Our target is a MarR family transcriptional regulator from Burkholderiaceae, possibly just one domain of it: MKKKLARHKGQAVARAILDMDWQWSSHFGDLGLNDLNYSDLFCRMWVEPEDDFAKTALYEFMPGVSRRTAVRYVQELIDAGWLLETGSEADRRIKRVSLAVSIEERLEQFLAYVHQRFATLD

Our starting binder is a nanobody, numbered sequentially rather than by an antibody scheme: QVQLQESGGGLVQAGGSLRLSCAASGTTLSNYNAGWYRQAPGKERELVAGINTGDIEFYADSVKSRFTISRDNAKNTVYLQMNSLKPEDTAVYYCAAIRSRYNGSMYWGQGTQVTVSS

A model of the two together, with the target as the first chain:
């Protein structure tokens, strides 16, 4: 026999997922970042222990697009000032990339909402 | 052809109240998530309040208990009731209509100035 999730529990989870999508759109849609590839990128950068990354690492954080598209997306974010590119102290030719403070603040607000929202599920 | 038109901004003393309205044309606003954003000079735009298509409300911590978002589907209008206004609430307020994350559509009003004097 297959176990089934109780219907009301599945409805509660589905509503939380819709609310999560709503909150992403609300926090990032005004920047034109209402796309799963940006949520993959930012959430993966947040999960890793490092504060900055090589660009090639960022390209791997968006597995749903081609490498060429990932290169373009990352550069567009840098050009817009939402990712910050800096040189390393050891070698200024080595460029590291981090989240801009404004993006960190938006992402923190989104993650706090989702954390609280999913904590209320039975 | 979706158009949003905000109204109700103005000058008010601290502790006062204002009600912002956002009337939509060219669409049925109840099919959208709606939000109010604000931007003060020299600051990043911030989400103030939101209401989804299921009428679930969201509020930024800075305005909780003081601001109330609501929707009147018969008038195709979203409201922001702002009570106990503070000088730090001074900003241009924008209404937005937001579809799903994948649709990418986000429609904006022109903004209305709210100025709270001390």
């Amino acid at each position: 026999m297959k176990k089934k999730l109780a219907r009301h529990k599945g409805q509660a989870v589905a509503r939380a997922i819709l609310d999560m999508d709503w909150q992403w759109s609300s926090h990032f849609g005004d920047l034109g970042l209402n796309d799963l590839n940006y949520s993959d990128l930012f959430c993966r950068m947040w999960v890793e222990p490092e504060d900055d990354f090589a660009k090639t690492a960022l390209y791997e954080f968006m597995p749903g697009v081609s490498r060429r598209t990932a290169v373009r997306y990352v550069q567009e974010l840098i050009d817009a000032g939402w990712l910050l590119e800096t040189g390393s102290e050891a070698d200024r030719r080595i460029k590291r990339v981090s989240l801009a403070v404004s993006i960190e603040e938006r992402l923190e607000q989104f993650l706090a909402y989702v954390h609280q929202r999913f904590a209320t599920l039975d | 052809q979706v158009q949003l038109q905000e109204s109700g901004g103005g000058l008010v003393q601290a502790g006062g109240s204002l009600r912002l309205s956002c009337a939509a044309s060219g669409t049925t606003l109840s099919n959208y998530n709606a939000g109010w954003y604000r931007q003060a000079p020299g600051k990043e735009r911030e989400l103030v309040a939101g209401i989804n298509t299921g009428d679930i409300e969201f509020y930024a911590d800075s305005v909780k208990s003081r601001f109330t978002i609501s929707r009147d589907n018969a008038k195709n209008t979203v409201y922001l009731q702002m009570n106990s206004l503070k000088p730090e609430d001074t900003a241009v307020y924008y209404c937005a209509a937001i579809r799903s994350r994948y649709n990418g559509s986000m429609y904006w009003g022109q903004g209305t100035q709210v100025t709270v004097s001390s």

The site is mostly helical, running from the target's Asp19 to Asp30, with Asn34 in a loop and Ser102, Arg106 and Tyr113 further along the chain. The binder's CDR1 and CDR2 gather around the target's Trp22, CDR3 reaches Asp21, Ser25 and Asn34, and the framework covers Ser26, His27 and Asp30. All structures and binding outcomes here are computed, with nothing measured at the bench. Each mutant is compared with the best binder so far, the working design.

## Mutant 1: Phe58→Ile

Taken on its own, Phe58→Ile is predicted to disfavor binding strongly. In the binder's CDR2, Phe58 rests against the target's Trp22, Gln23 and Tyr113. With isoleucine, the complex cannot be placed reliably. A smaller, branched side chain may cover this aromatic patch poorly, and we keep phenylalanine.

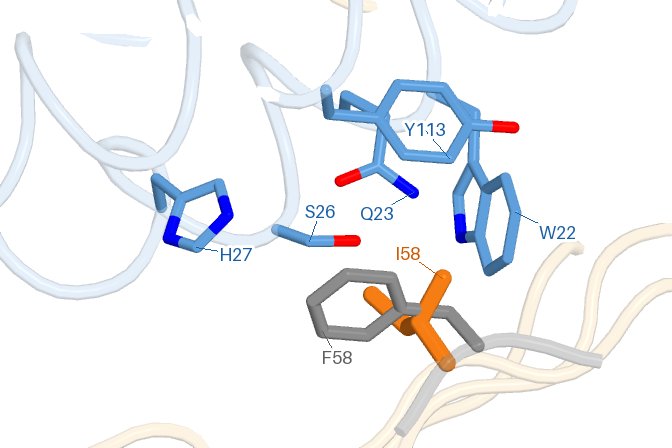
Phe58→Ile near the target's Trp22, Gln23 and Tyr113, with the old side chain gray, the new one orange and target residues blue. Throughout, dashed lines are the polar contacts of just the one model drawn; only those that persist from model to model count as bonds in the text.

## Mutant 2: Ile98→Phe

In this binder, Ile98→Phe boosts predicted binding. Isoleucine at this CDR3 position meets only the target's Ser25, whereas phenylalanine spans Trp22, Ser25 and Ser26. The ring probably helps by covering more of the helix. Elsewhere, the binder's Ile56 picks up Trp22 and its Ser100 picks up Asp21, while Arg101 and Tyr102 lose some packing on the target's Asn34 and Leu36. This becomes the working design.

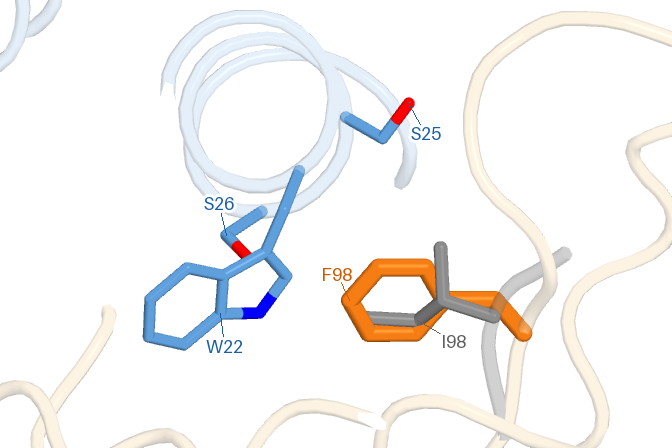
Ile98→Phe beside the target's Trp22, Ser25 and Ser26.

## Mutant 3: Asn52→Asp

Asn52→Asp probably makes a much worse binder. Asn52, in CDR2, hydrogen-bonds to the target's Asp19 and lies against Trp22. The mutant has no trustworthy pose to inspect, but aspartate would replace a hydrogen-bond donor with a negative charge next to another. Asparagine stays.

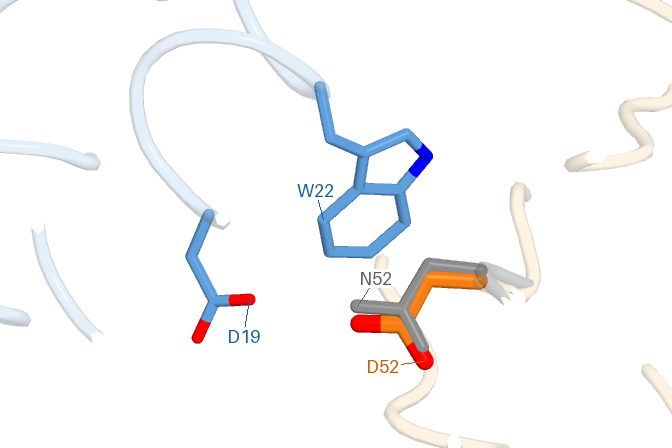
Asn52→Asp laid onto the earlier design's pose, with the target's Asp19 and Trp22.

## Mutant 4: Ser100→Leu

Following Ser100→Leu, predicted binding falls sharply. Serine here in CDR3 sits against the target's Asp21, and with leucine no dependable arrangement emerges. That lone contact does not explain so large a loss. We keep serine.

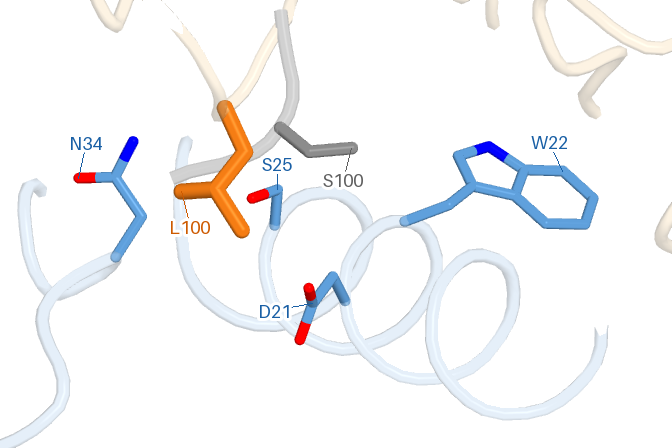
Ser100→Leu laid onto the earlier design's pose, near the target's Asp21, Ser25 and Asn34.

## Mutant 5: Asn52→Leu

The Asn52→Leu mutant's affinity probably sinks far below the working design's. Leucine is close to asparagine in size but cannot hydrogen-bond to the target's Asp19, which may account for the drop. The pose is too uncertain to confirm that, and we drop the change.

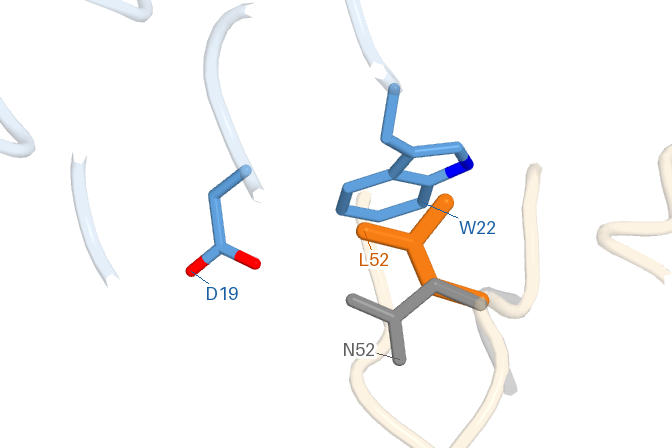
Asn52→Leu laid onto the earlier design's pose, beside the target's Asp19 and Trp22.

## Mutant 6: Phe58→Trp

The expected effect of Phe58→Trp on affinity is beneficial. In the working design, Phe58 touches the target's Trp22, Gln23, His27 and Tyr113, and tryptophan meets the same partners. Its broader double ring presumably covers them more fully. We carry Trp58 forward.

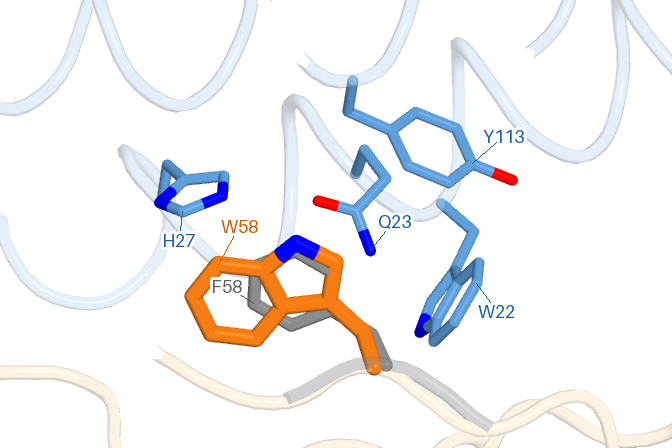
Phe58→Trp among the target's Trp22, Gln23, His27 and Tyr113.

## Mutant 7: Phe98→Ala/Gly104→Arg

Taken together, Phe98→Ala/Gly104→Arg appears strongly to disfavor binding in the prediction. Alanine holds none of the ring's contacts with the target's Trp22, Ser25 and Ser26. Also in CDR3, Gly104 grazes the target's Asn34, and arginine merely brushes Gly32, Asn34 and Asp35. The binder's Asn103 gains a backbone hydrogen bond to Asn34. The missing ring is a plausible cause, but we cannot separate the two changes, and we keep neither.

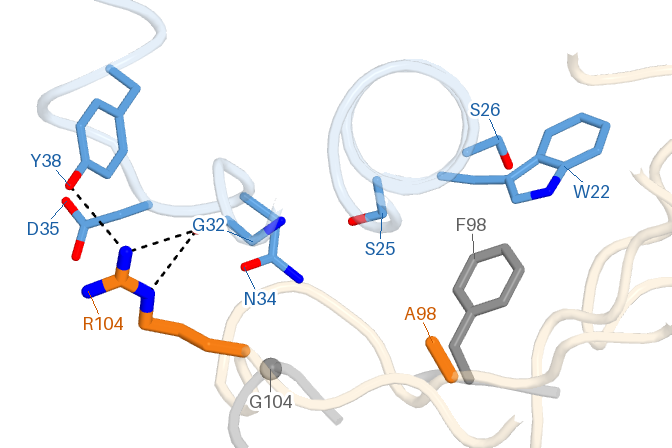
Phe98→Ala/Gly104→Arg with the target's Trp22, Ser25, Ser26, Asn34 and Asp35.

## Mutant 8: Phe98→Asn

Here, Phe98→Asn reduces modelled binding. Asparagine trades the ring's broad packing for a hydrogen bond to the target's Ser25, and the binder's Arg101 settles against the target's Leu36. A small polar group seems a poor substitute for that coverage, so Phe98 remains.

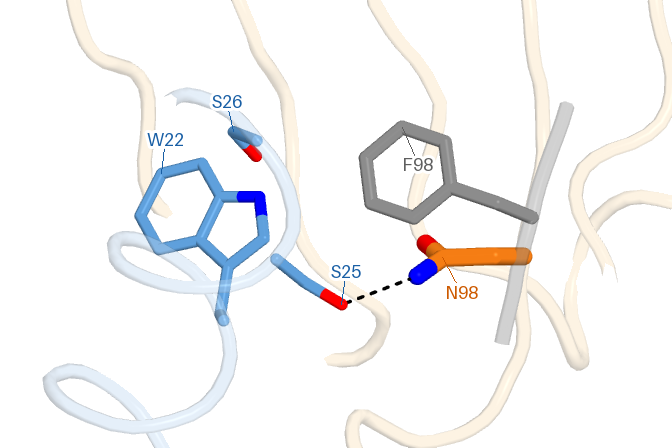
Phe98→Asn facing the target's Trp22, Ser25 and Ser26.

## Mutant 9: Ile56→Ala/Gly104→Phe

Ile56→Ala/Gly104→Phe probably gives a better binder. In CDR2, alanine keeps isoleucine's contact with the target's Trp22. At 104, where glycine only skims the target's Asn34, phenylalanine lies across Ser25, Gly29 and Asn34. A glycine in a helix leaves room for a ring to approach, so that packing may help, though neither change is tested alone. Both enter the working design.

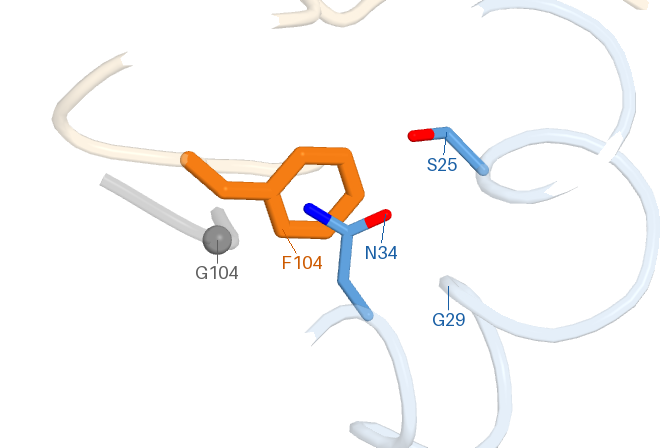
Gly104→Phe beside the target's Ser25, Gly29 and Asn34.

## Mutant 10: Asn52→Tyr

After Asn52→Tyr, computed binding is greatly reduced. Tyrosine touches the target's Trp22, Gln23 and Ser26 and hydrogen-bonds to the latter two, but the Asp19 bond is gone. The binder's Ala56 and Trp58 both lose Trp22, and its Arg45 stops packing against Asp30, although CDR3 gains contacts with Asn34 and Leu36. The bulky ring seems to unsettle its neighbors, and we keep asparagine.

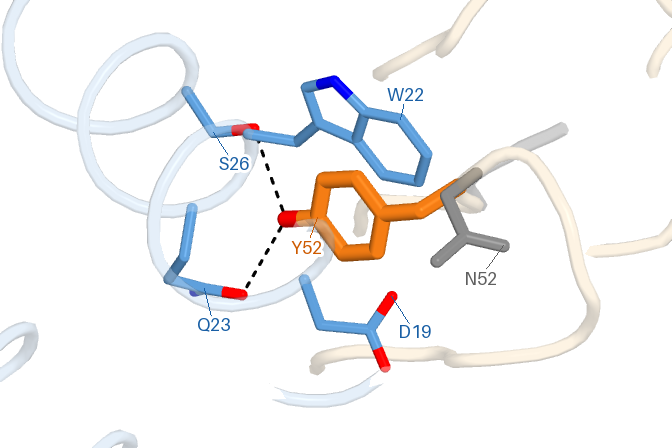
Asn52→Tyr with the target's Asp19, Trp22, Gln23 and Ser26.

## Mutant 11: Phe104→Tyr

With Phe104→Tyr, predicted affinity stays about level with the working design's. Tyrosine retains the target's Asn34 but gives up Ser25 and Gly29. Those particular contacts may therefore not be essential, which tempers our reading of the previous gain. Phe104 stays.

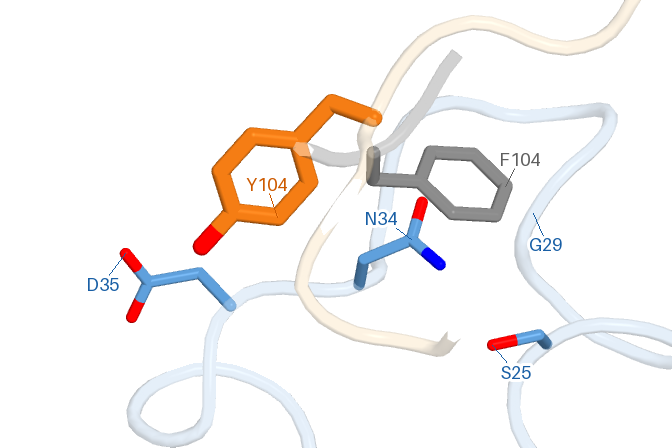
Phe104→Tyr near the target's Ser25, Gly29, Asn34 and Asp35.

## Mutant 12: Asn52→Asp

The expected effect of Asn52→Asp, now in the current working design, is detrimental. This time we have a pose. Aspartate still touches the target's Trp22, but its charge sits close to Asp19 where the hydrogen bond used to be, and the binder's Ala56 and Trp58 lose Trp22. Repulsion is the natural inference, and we set the change aside.

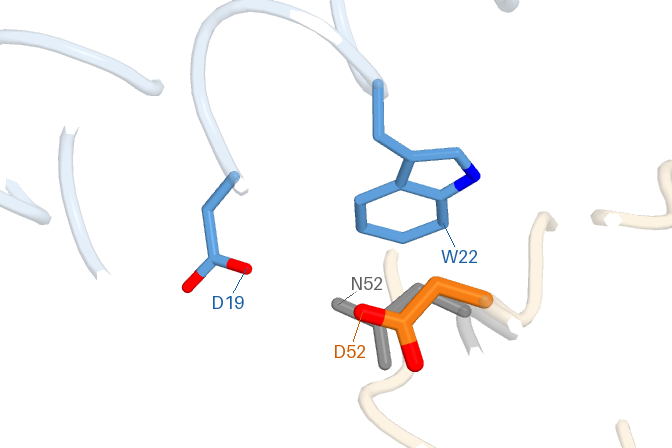
Asn52→Asp next to the target's Asp19 and Trp22.

## Mutant 13: Phe98→Tyr

By itself, Phe98→Tyr is predicted to be roughly binding-neutral. Tyrosine keeps the target's Ser25 and Ser26, loses Trp22 and adds a hydrogen bond to Ser26. Loss and gain may cancel, suggesting that either ring suits this spot. We continue with phenylalanine.

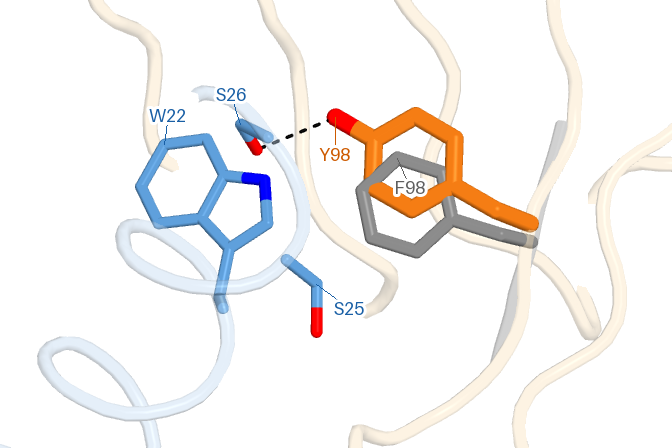
Phe98→Tyr alongside the target's Trp22, Ser25 and Ser26.

## Mutant 14: Ser100→Tyr

In this binder, Ser100→Tyr leaves predicted binding about the same. Serine now only grazes the target's Asp21, and tyrosine finds no lasting partner. Elsewhere, the binder's Glu44 and Trp58 gain packing on the target's Ser102 and Gln109. Bulk alone therefore does not explain the leucine result, although that came in an earlier design. Serine remains.

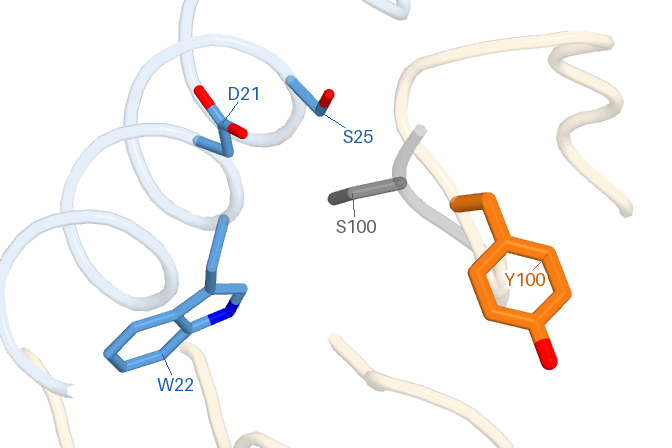
Ser100→Tyr near the target's Asp21, Trp22 and Ser25.

## Mutant 15: Asn52→Arg

Asn52→Arg is probably a worse binder. Arginine forms a salt bridge with the target's Asp19 and lies against both Asp19 and Trp22, so the contacts do not explain the loss. Perhaps a long, flexible side chain costs more to hold in place than a compact amide. We keep Asn52.

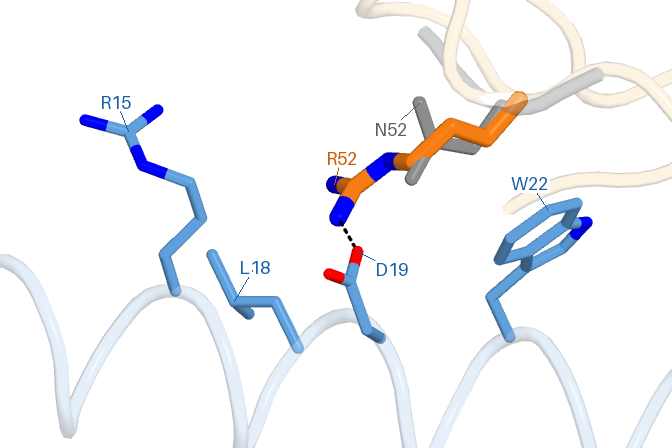
Asn52→Arg with the target's Arg15, Leu18, Asp19 and Trp22.

## Mutant 16: Trp58→Ile

Following Trp58→Ile, modelled binding is reduced. Isoleucine reaches the target's Trp22, Gln23 and Tyr113 but not His27. The binder's Leu47 also loses His27, and its Glu44 loses a hydrogen bond to Ser102. As in the first mutant, this patch seems to prefer a broad ring, and tryptophan stays.

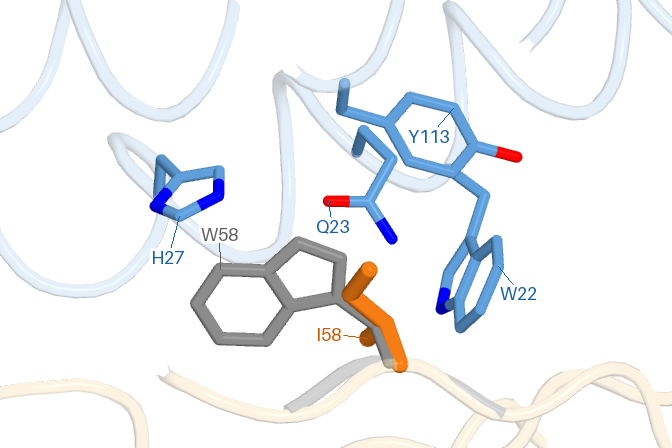
Trp58→Ile among the target's Trp22, Gln23, His27 and Tyr113.

## Mutant 17: Ile51→Val

The Ile51→Val mutant's predicted affinity stays close to the working design's. Either side chain at this CDR2 position makes only glancing contact with the target's Trp22, so removing one carbon probably matters little. We keep isoleucine.

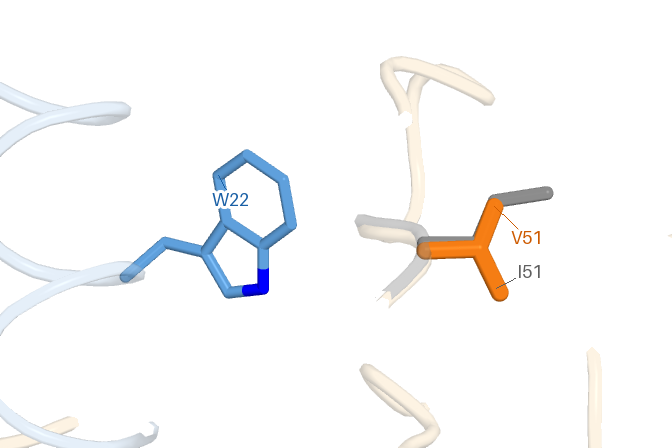
Ile51→Val near the target's Trp22.

## The design and its target

The best design overall carries Ile56→Ala/Phe58→Trp/Ile98→Phe/Gly104→Phe. It is predicted to bind far better than the start, with a confidently modelled interface.

Its sequence is: QVQLQESGGGLVQAGGSLRLSCAASGTTLSNYNAGWYRQAPGKERELVAGINTGDAEWYADSVKSRFTISRDNAKNTVYLQMNSLKPEDTAVYYCAAFRSRYNFSMYWGQGTQVTVSS

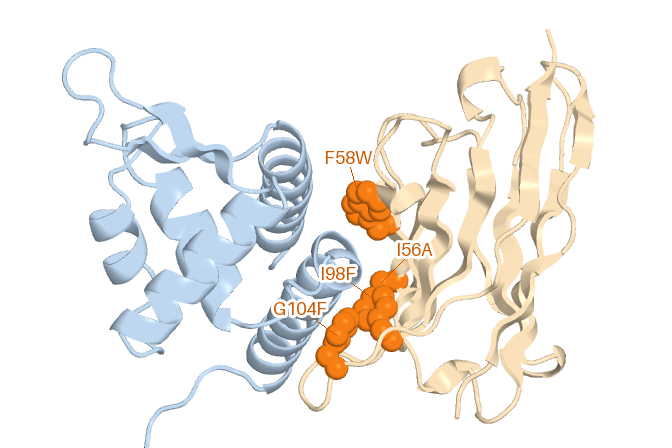
The final complex, with the target pale blue, the binder pale orange and the side chains that differ from the start as orange spheres.

So what does this target want? The predictions favor aromatic rings along the helix that carries its Trp22. At binder position 58, they favor tryptophan against Trp22, Gln23, His27 and Tyr113. At 98, they favor phenylalanine or tyrosine over Ser25 and Ser26. Either ring also serves at 104, near Asn34, though the gain there is shared with Ala56. At 52, they favor asparagine, a compact, neutral hydrogen-bond partner for Asp19.

The binder's Tyr37, Arg45, Leu47, Met106 and Trp108 cover the target from Ser26 to Asp30, including a salt bridge from Arg45 to Asp30, but their importance is untested. Position 51 tolerates valine, and 100 tolerates tyrosine.

The predictions argue against isoleucine at 58, small side chains at 98, leucine at 100, and every replacement tried at 52, whether acidic, basic, aliphatic or aromatic. On this surface, a new hydrogen bond or salt bridge is not enough by itself to raise predicted affinity.